Engineer: The target is a DUF2017 family protein from an Acidimicrobiia bacterium, possibly just one domain of it: MRRPFKSHREGISVRLSEIERQFLAGLPELLEAVDRAPDDPAHARLHVEAYPDDPEAQRDMTEYSGSQLAEARDADRQRFLASLDRPVLDREEAQAWLTVLGDARLALAARLGITEPGWETANEEDPERITLGFLSFLQDQLVDVLMDQL

The starting nanobody, numbered sequentially like the target, is: EVQLQASGGGFVQPGGSLRLSCAASGYSSLFYAIGWFRQAPGKEREFVSAISLSSSGTTYYADSVKGRFTISRDNSKNTVYLQMNSLRAEDTATYYCAPLFPGFDLYSARGYRYWGQGTQVTVSS

The two are predicted to dock like this:
Amino acid sequence: MRRPFKSHREGISVRLSEIERQFLAGLPELLEAVDRAPDDPAHARLHVEAYPDDPEAQRDMTEYSGSQLAEARDADRQRFLASLDRPVLDREEAQAWLTVLGDARLALAARLGITEPGWETANEEDPERITLGFLSFLQDQLVDVLMDQL
Amino acid sequence: EVQLQASGGGFVQPGGSLRLSCAASGYSSLFYAIGWFRQAPGKEREFVSAISLSSSGTTYYADSVKGRFTISRDNSKNTVYLQMNSLRAEDTATYYCAPLFPGFDLYSARGYRYWGQGTQVTVSS
Repeated sequence: MRRPFKSHREGISVRLSEIERQFLAGLPELLEAVDRAPDDPAHARLHVEAYPDDPEAQRDMTEYSGSQLAEARDADRQRFLASLDRPVLDREEAQAWLTVLGDARLALAARLGITEPGWETANEEDPERITLGFLSFLQDQLVDVLMDQL
Repeated sequence: EVQLQASGGGFVQPGGSLRLSCAASGYSSLFYAIGWFRQAPGKEREFVSAISLSSSGTTYYADSVKGRFTISRDNSKNTVYLQMNSLRAEDTATYYCAPLFPGFDLYSARGYRYWGQGTQVTVSS
């Protein structure tokens, strides 16, 4: 099968189809919608509380560092979007890709209720399982290339 | 490149029927659903119906067309159909079909891509 990422002297080369790029281009908007929707099953998976048993401490943490966390998420998503059409990713871009791919995988799995072992081997013709498999494949391949460069 | 072509429009009297077709040169395994939208002059494109490409084949309808329109899929021909019965003057519009990527709301045009040319449906006496 096609290798989406390869080691390159100047970083990591990327080889994706136009359809794959258009799908990935929508992920930041999907994640932003999750951030704004506390009732979305994906929201809790992406917004793990530091003090789940202490509401006052959790509220203080959210107020104190909430804008910094939001800025970091936005920066990763913007770097991901800006690099989607680049033939070669630098290390910061590759890290942004890992973050966005990982978050998207968790969000979609949570929305689809996939929590049981063996979900990756279920009916591969279902689009939701194909999509999660694709995100997992990209994430695994990108990790493998980054580890080889260490 | 993926192209979806809507066809089957025409002129009908109120109460009449039409069957629209949405054919693709090829489906991507990343498409989650195929949706029908319509747009009347001076109005925004509005959701009509959608069918999931999952094995469940779940169908969705706008309230204004429930009970009158039926969406279906022929997997062997990569074609989605919209059977429109009991047509009314307010159903007059250009009808479009498009694929939806996963993670987007089926009822919103926002996640749909590869909008093709539409097919005109005119309901008039």

How does it sit?

Analyst: Against a helical surface. The binder's CDR3 lays Phe101, Pro102 and Phe104 along the target stretch from Ile19 to Glu29, with Pro102 also reaching target Thr131. In CDR1, binder Leu30 meets target Glu20, Phe23 and Phe134. These structures and all effects on binding come from a prediction model, so they are presumably reasonable guesses, not measurements.

Engineer: Take G103F in CDR3. The glycine's backbone hydrogen-bonds to target Arg111.

Analyst: The modelled interface improves, making this the current lead. Phe103 keeps that bond and packs against target Leu30, Leu108, Leu112, Glu128 and Thr131, while binder Tyr32 gains contact with Glu128. The ring probably fills a leucine-lined space that glycine leaves empty.

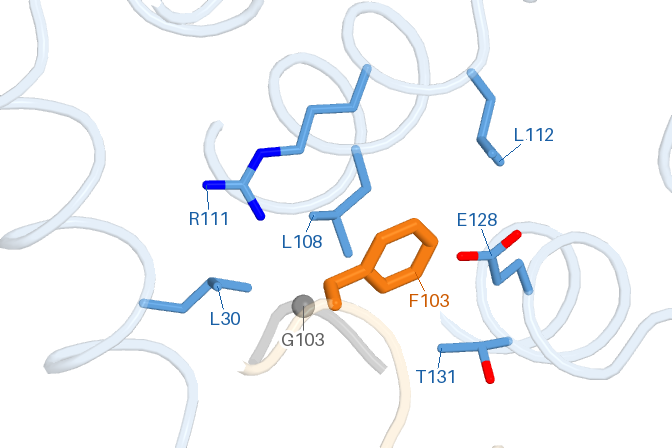
G103F, with the old side chain gray, the new one orange, and target Leu30, Leu108, Arg111, Leu112, Glu128 and Thr131 blue. Throughout, dashed lines are the polar contacts of just the one model drawn; the description keeps to bonds found in a majority of the models.

Engineer: What about R113N? This CDR3 arginine only grazes target Gln22.

Analyst: That mutant is less likely to bind, by the model. Asn113 hydrogen-bonds to the backbone of target Ala25, but binder Leu30 and Pro102 lose target Thr131, and Tyr32 loses Glu128. The new bond seems not to repay the lost packing.

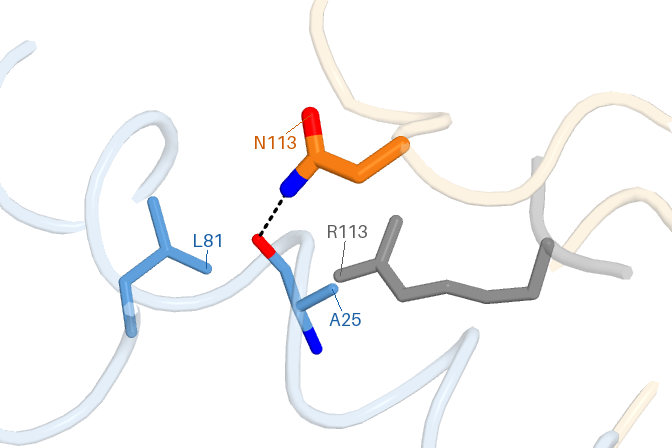
R113N near target Ala25 and Leu81, with the old binder laid onto the new pose.

Engineer: In CDR1, Tyr32 rests against target Glu128. What does Y32I do?

Analyst: The modelled interface deteriorates. Ile32 touches target Pro127 instead, and its branched shape may suit this spot less well than a flat ring.

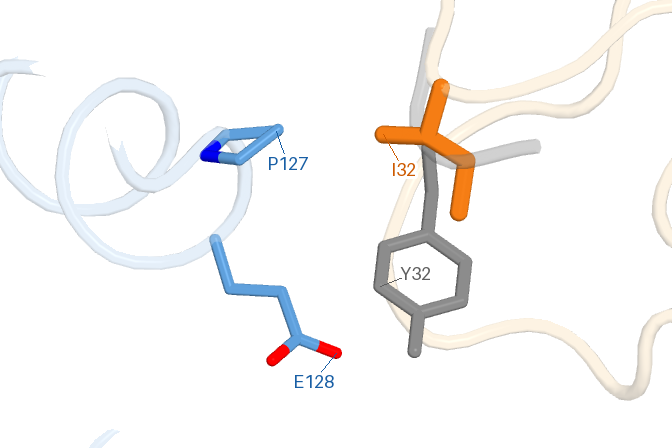
Y32I beside target Pro127 and Glu128.

Engineer: And F104G, where the CDR3 ring lies on target Gly26 and Leu30?

Analyst: Binding becomes far less likely, by the model, with no reliable placement of the nanobody. A glycine in a target helix leaves room for a ring to lie close, and the edit presumably sacrifices that fit while loosening the loop.

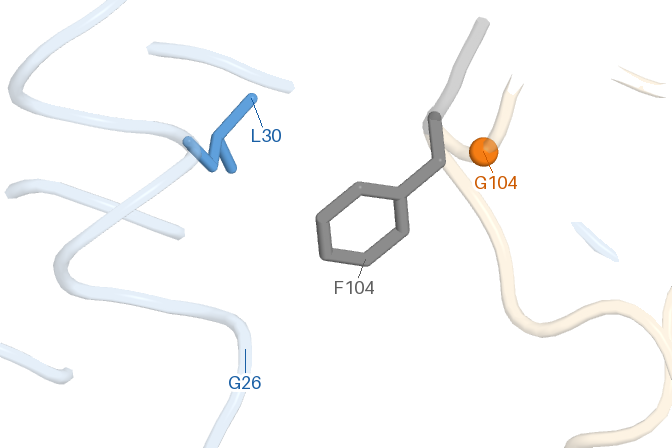
F104G beside target Gly26 and Leu30.

Engineer: Y32L puts leucine in place of the tyrosine that contacts target Glu128.

Analyst: The modelled interface deteriorates sharply, leaving no trustworthy pose. The contacts don't explain why leucine fares worse than isoleucine.

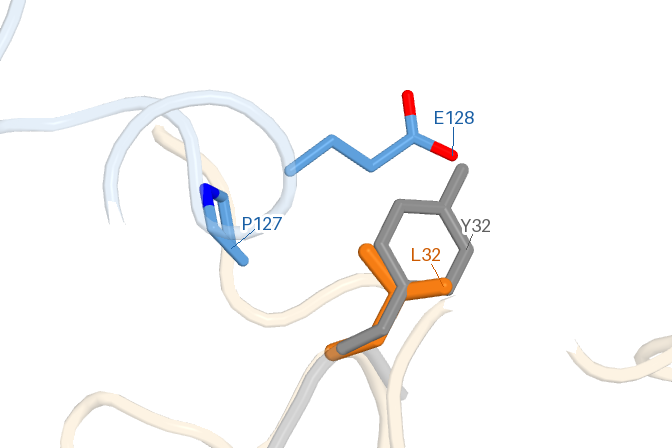
Y32L beside target Pro127 and Glu128.

Engineer: Phe101 in CDR3 covers target Ile19, Gln22 and Phe23. How does F101I fare?

Analyst: It is much less likely to bind, by the model, and its position is uncertain. Isoleucine is hydrophobic too, but probably cannot span that patch as a ring does.

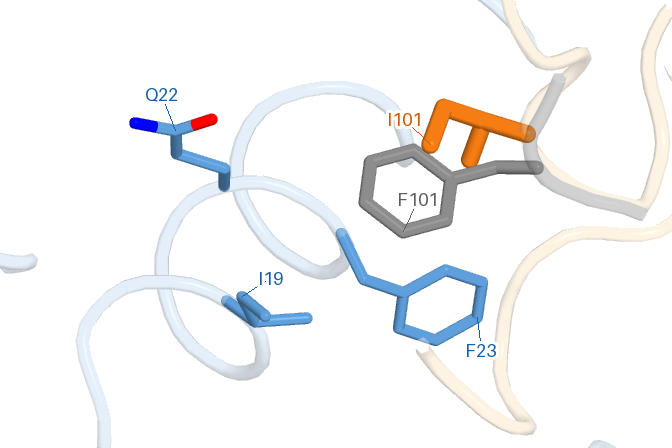
F101I beside target Ile19, Gln22 and Phe23.

Engineer: R110K changes the CDR3 arginine that forms a salt bridge with target Glu29.

Analyst: The modelled interface holds about steady, and the current lead stays. Lys110 only brushes Glu29, so either the bridge adds little or a nearby positive charge suffices.

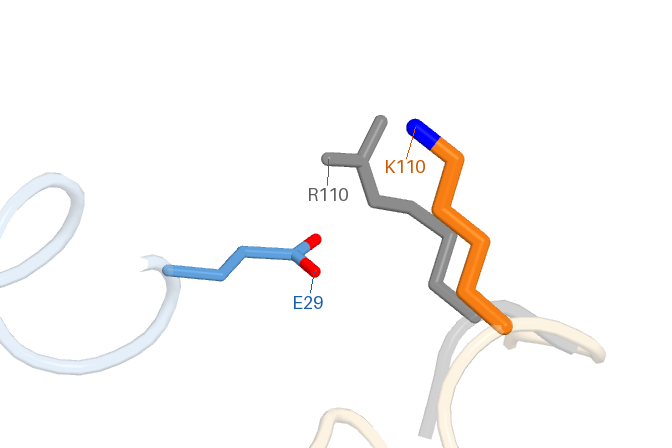
R110K beside target Glu29.

Engineer: What if F101Q puts an amide where the ring meets target Ile19, Gln22 and Phe23?

Analyst: By the model, the chance of binding falls steeply, and no dependable pose emerges. A flexible, polar side chain is probably a poor cover for this largely hydrophobic patch.

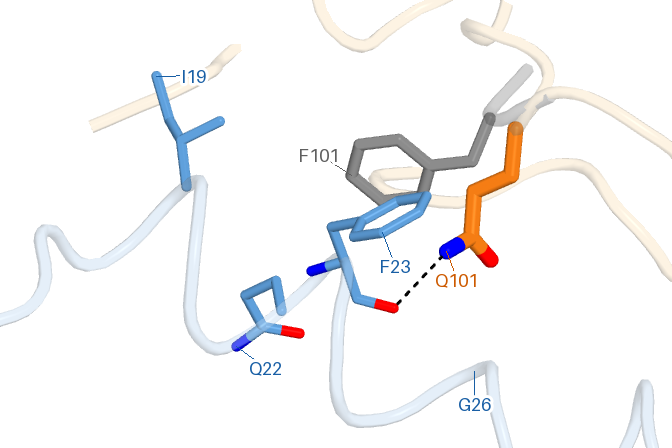
F101Q among target Ile19, Gln22, Phe23 and Gly26.

Engineer: And F101V, replacing the ring on those same target residues?

Analyst: The modelled interface deteriorates severely, without a settled pose. Taken together, isoleucine, glutamine and valine suggest that this position needs a broad aromatic face.

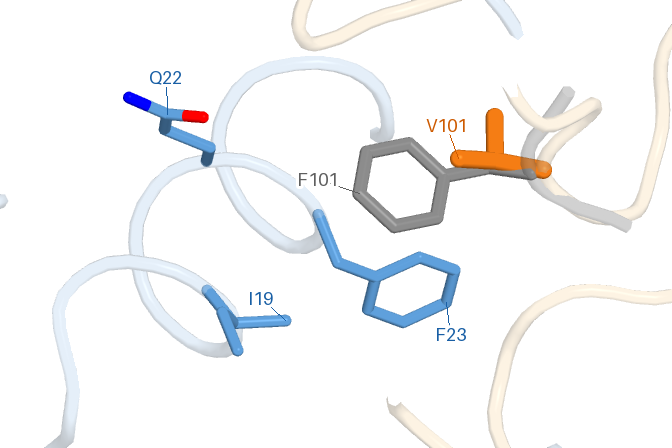
F101V beside target Ile19, Gln22 and Phe23.

Engineer: The binder's Leu30 now nestles against target Glu20, Thr131 and Phe134. What happens with L30E?

Analyst: This mutant is far less likely to bind, by the model, which cannot place it with confidence. Glutamate would bring a negative charge close to Glu20 and give up hydrophobic contact with Phe134, both plausible costs.

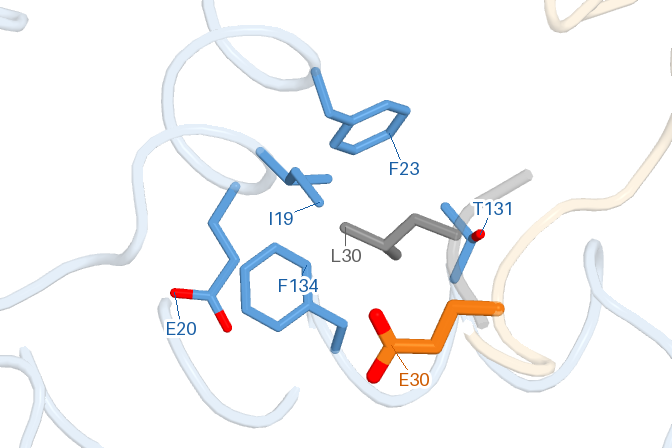
L30E near target Ile19, Glu20, Phe23, Thr131 and Phe134, with the mutant laid onto the earlier design's pose.

Engineer: Its CDR1 neighbor Phe31 makes only glancing contact with target Ile19 and Pro127. What about F31N?

Analyst: The modelled interface deteriorates greatly, and the pose becomes unreliable. Such light contacts don't account for that. Perhaps the ring supports the shape of the binder's own loops.

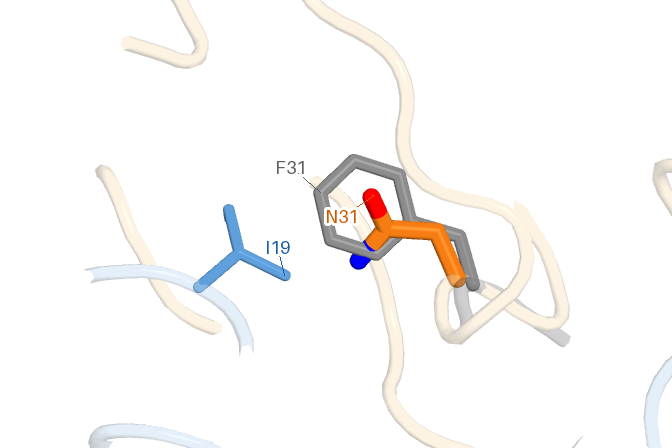
F31N beside target Ile19.

Engineer: Y32M swaps the tyrosine against target Glu128 for a flexible chain.

Analyst: Binding is less likely, by the model. Met32 reaches both target Pro127 and Glu128, so touching more of the target is apparently not enough here.

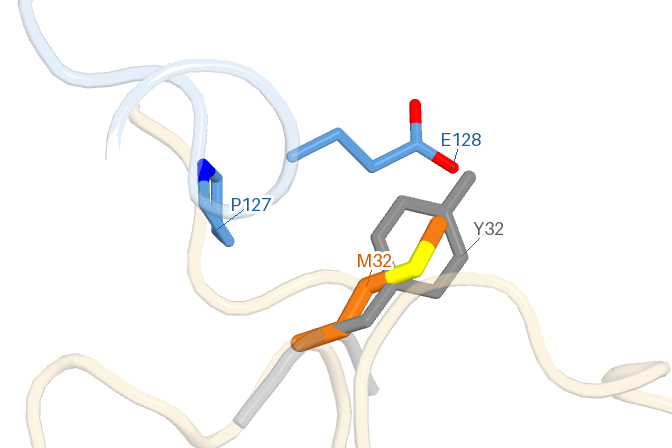
Y32M beside target Pro127 and Glu128.

Engineer: And Y32A, which trims that Glu128-contacting tyrosine to a methyl group?

Analyst: The modelled interface improves, and Y32A joins G103F in the current lead. Ala32 sits against target Pro127. Isoleucine and methionine touch it too, so that contact alone is no explanation. Possibly a methyl fits easily and a flat ring passably, while the larger aliphatic chains crowd the site.

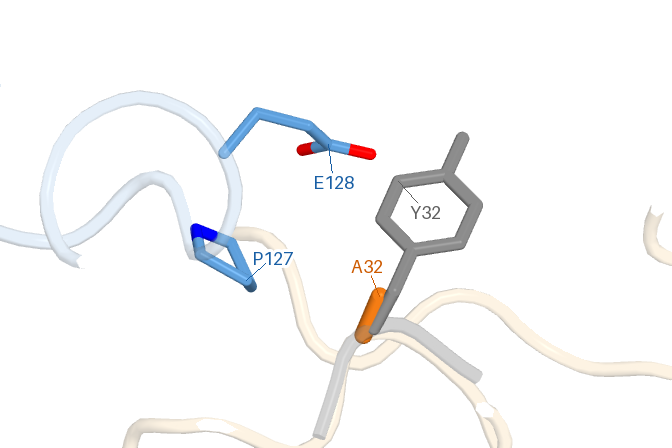
Y32A beside target Pro127 and Glu128.

Engineer: F103W enlarges the ring lying among target Leu30, Leu108, Leu112, Glu128 and Thr131, where the binder's backbone bonds to Arg111.

Analyst: That makes binding much less likely, by the model. Trp103 keeps most of those neighbors and hydrogen-bonds to Thr131, and binder Tyr114 gains contact with target Glu18. But the backbone bond to Arg111 gives way to simple packing. The larger ring may push the loop out of position.

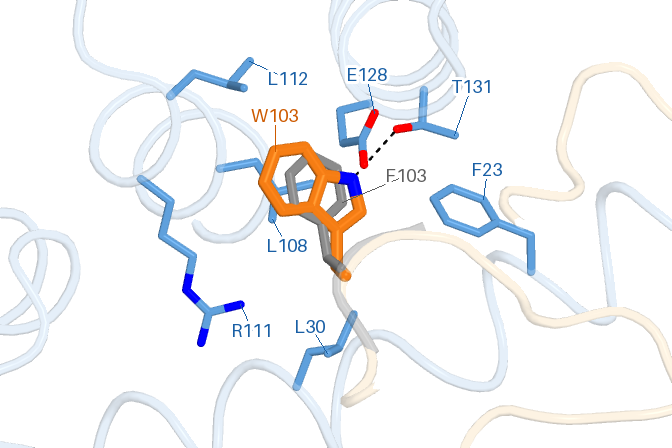
F103W among target Phe23, Leu30, Leu108, Arg111, Leu112, Glu128 and Thr131.

Engineer: Ser29 in CDR1 touches target Ile130. What does S29W bring?

Analyst: The modelled interface is essentially no better or worse, so the edit is not kept. Trp29 contacts target Ile130 and Phe134, but binder Leu30 trades Phe134 for target Phe23, and binder Phe31 loses target Ile19. The gains and losses seem to cancel.

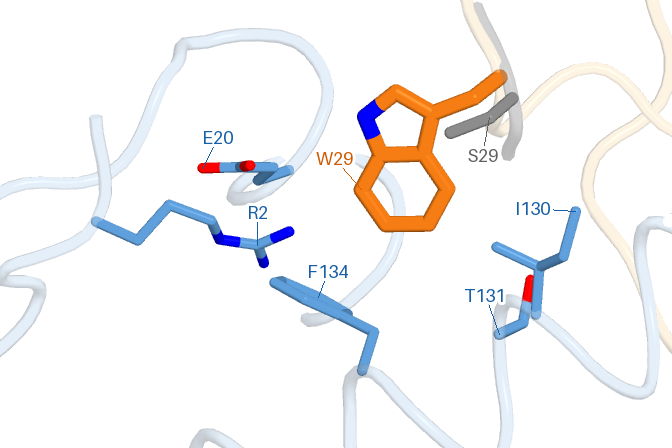
S29W near target Arg2, Glu20, Ile130, Thr131 and Phe134.

Engineer: Pro102 in CDR3 lies against target Phe23, Glu128 and Thr131. How about P102A?

Analyst: It is more likely to bind, by the model, and becomes the current lead. Ala102 keeps Glu128 and Thr131, while binder Leu30 and Phe104 take over contact with Phe23. Binder Tyr114 gains a hydrogen bond to target Glu18. Binder Leu30 and Tyr114 lose target Ile19, and Phe103 loses target Leu30. Removing proline's ring may let the loop settle more favorably.

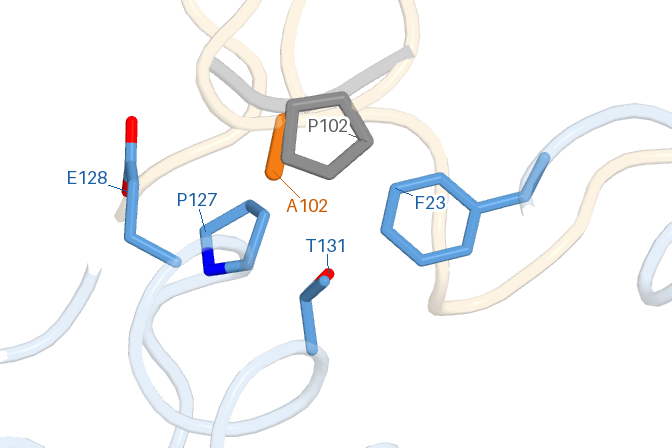
P102A among target Phe23, Pro127, Glu128 and Thr131.

Engineer: Which design comes out best overall?

Analyst: Y32A+P102A+G103F, which has a confidently predicted interface and is far more likely to bind than the start, by the model: EVQLQASGGGFVQPGGSLRLSCAASGYSSLFAAIGWFRQAPGKEREFVSAISLSSSGTTYYADSVKGRFTISRDNSKNTVYLQMNSLRAEDTATYYCAPLFAFFDLYSARGYRYWGQGTQVTVSS

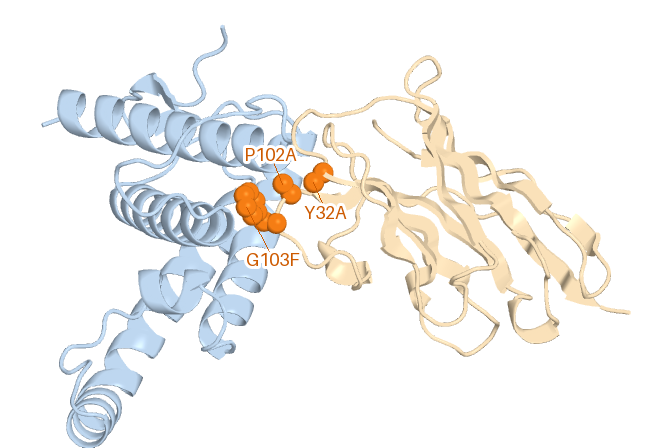
The final complex, with the target pale blue, the binder pale orange, and the side chains that differ from the start as orange spheres.

Engineer: So what does this target want from a binder?

Analyst: The predictions favor a row of CDR3 phenylalanines: Phe101 over target Ile19, Gln22 and Phe23; Phe103 against target Leu108 and Leu112, its backbone bonded to Arg111; and Phe104 on target Phe23, Gly26 and Leu30. In CDR1 they favor hydrophobic Leu30 near target Phe134, with Phe31 beside it. Alanine is preferred at binder positions 32 and 102, facing target Pro127, Glu128 and Thr131. Binder positions 29 and 110 tolerate the substitutions tried.

They disfavor losing the binder's rings at 31, 101 or 104, enlarging 103 to tryptophan, putting an acid at 30, using larger aliphatic chains at 32, and replacing Arg113 with asparagine.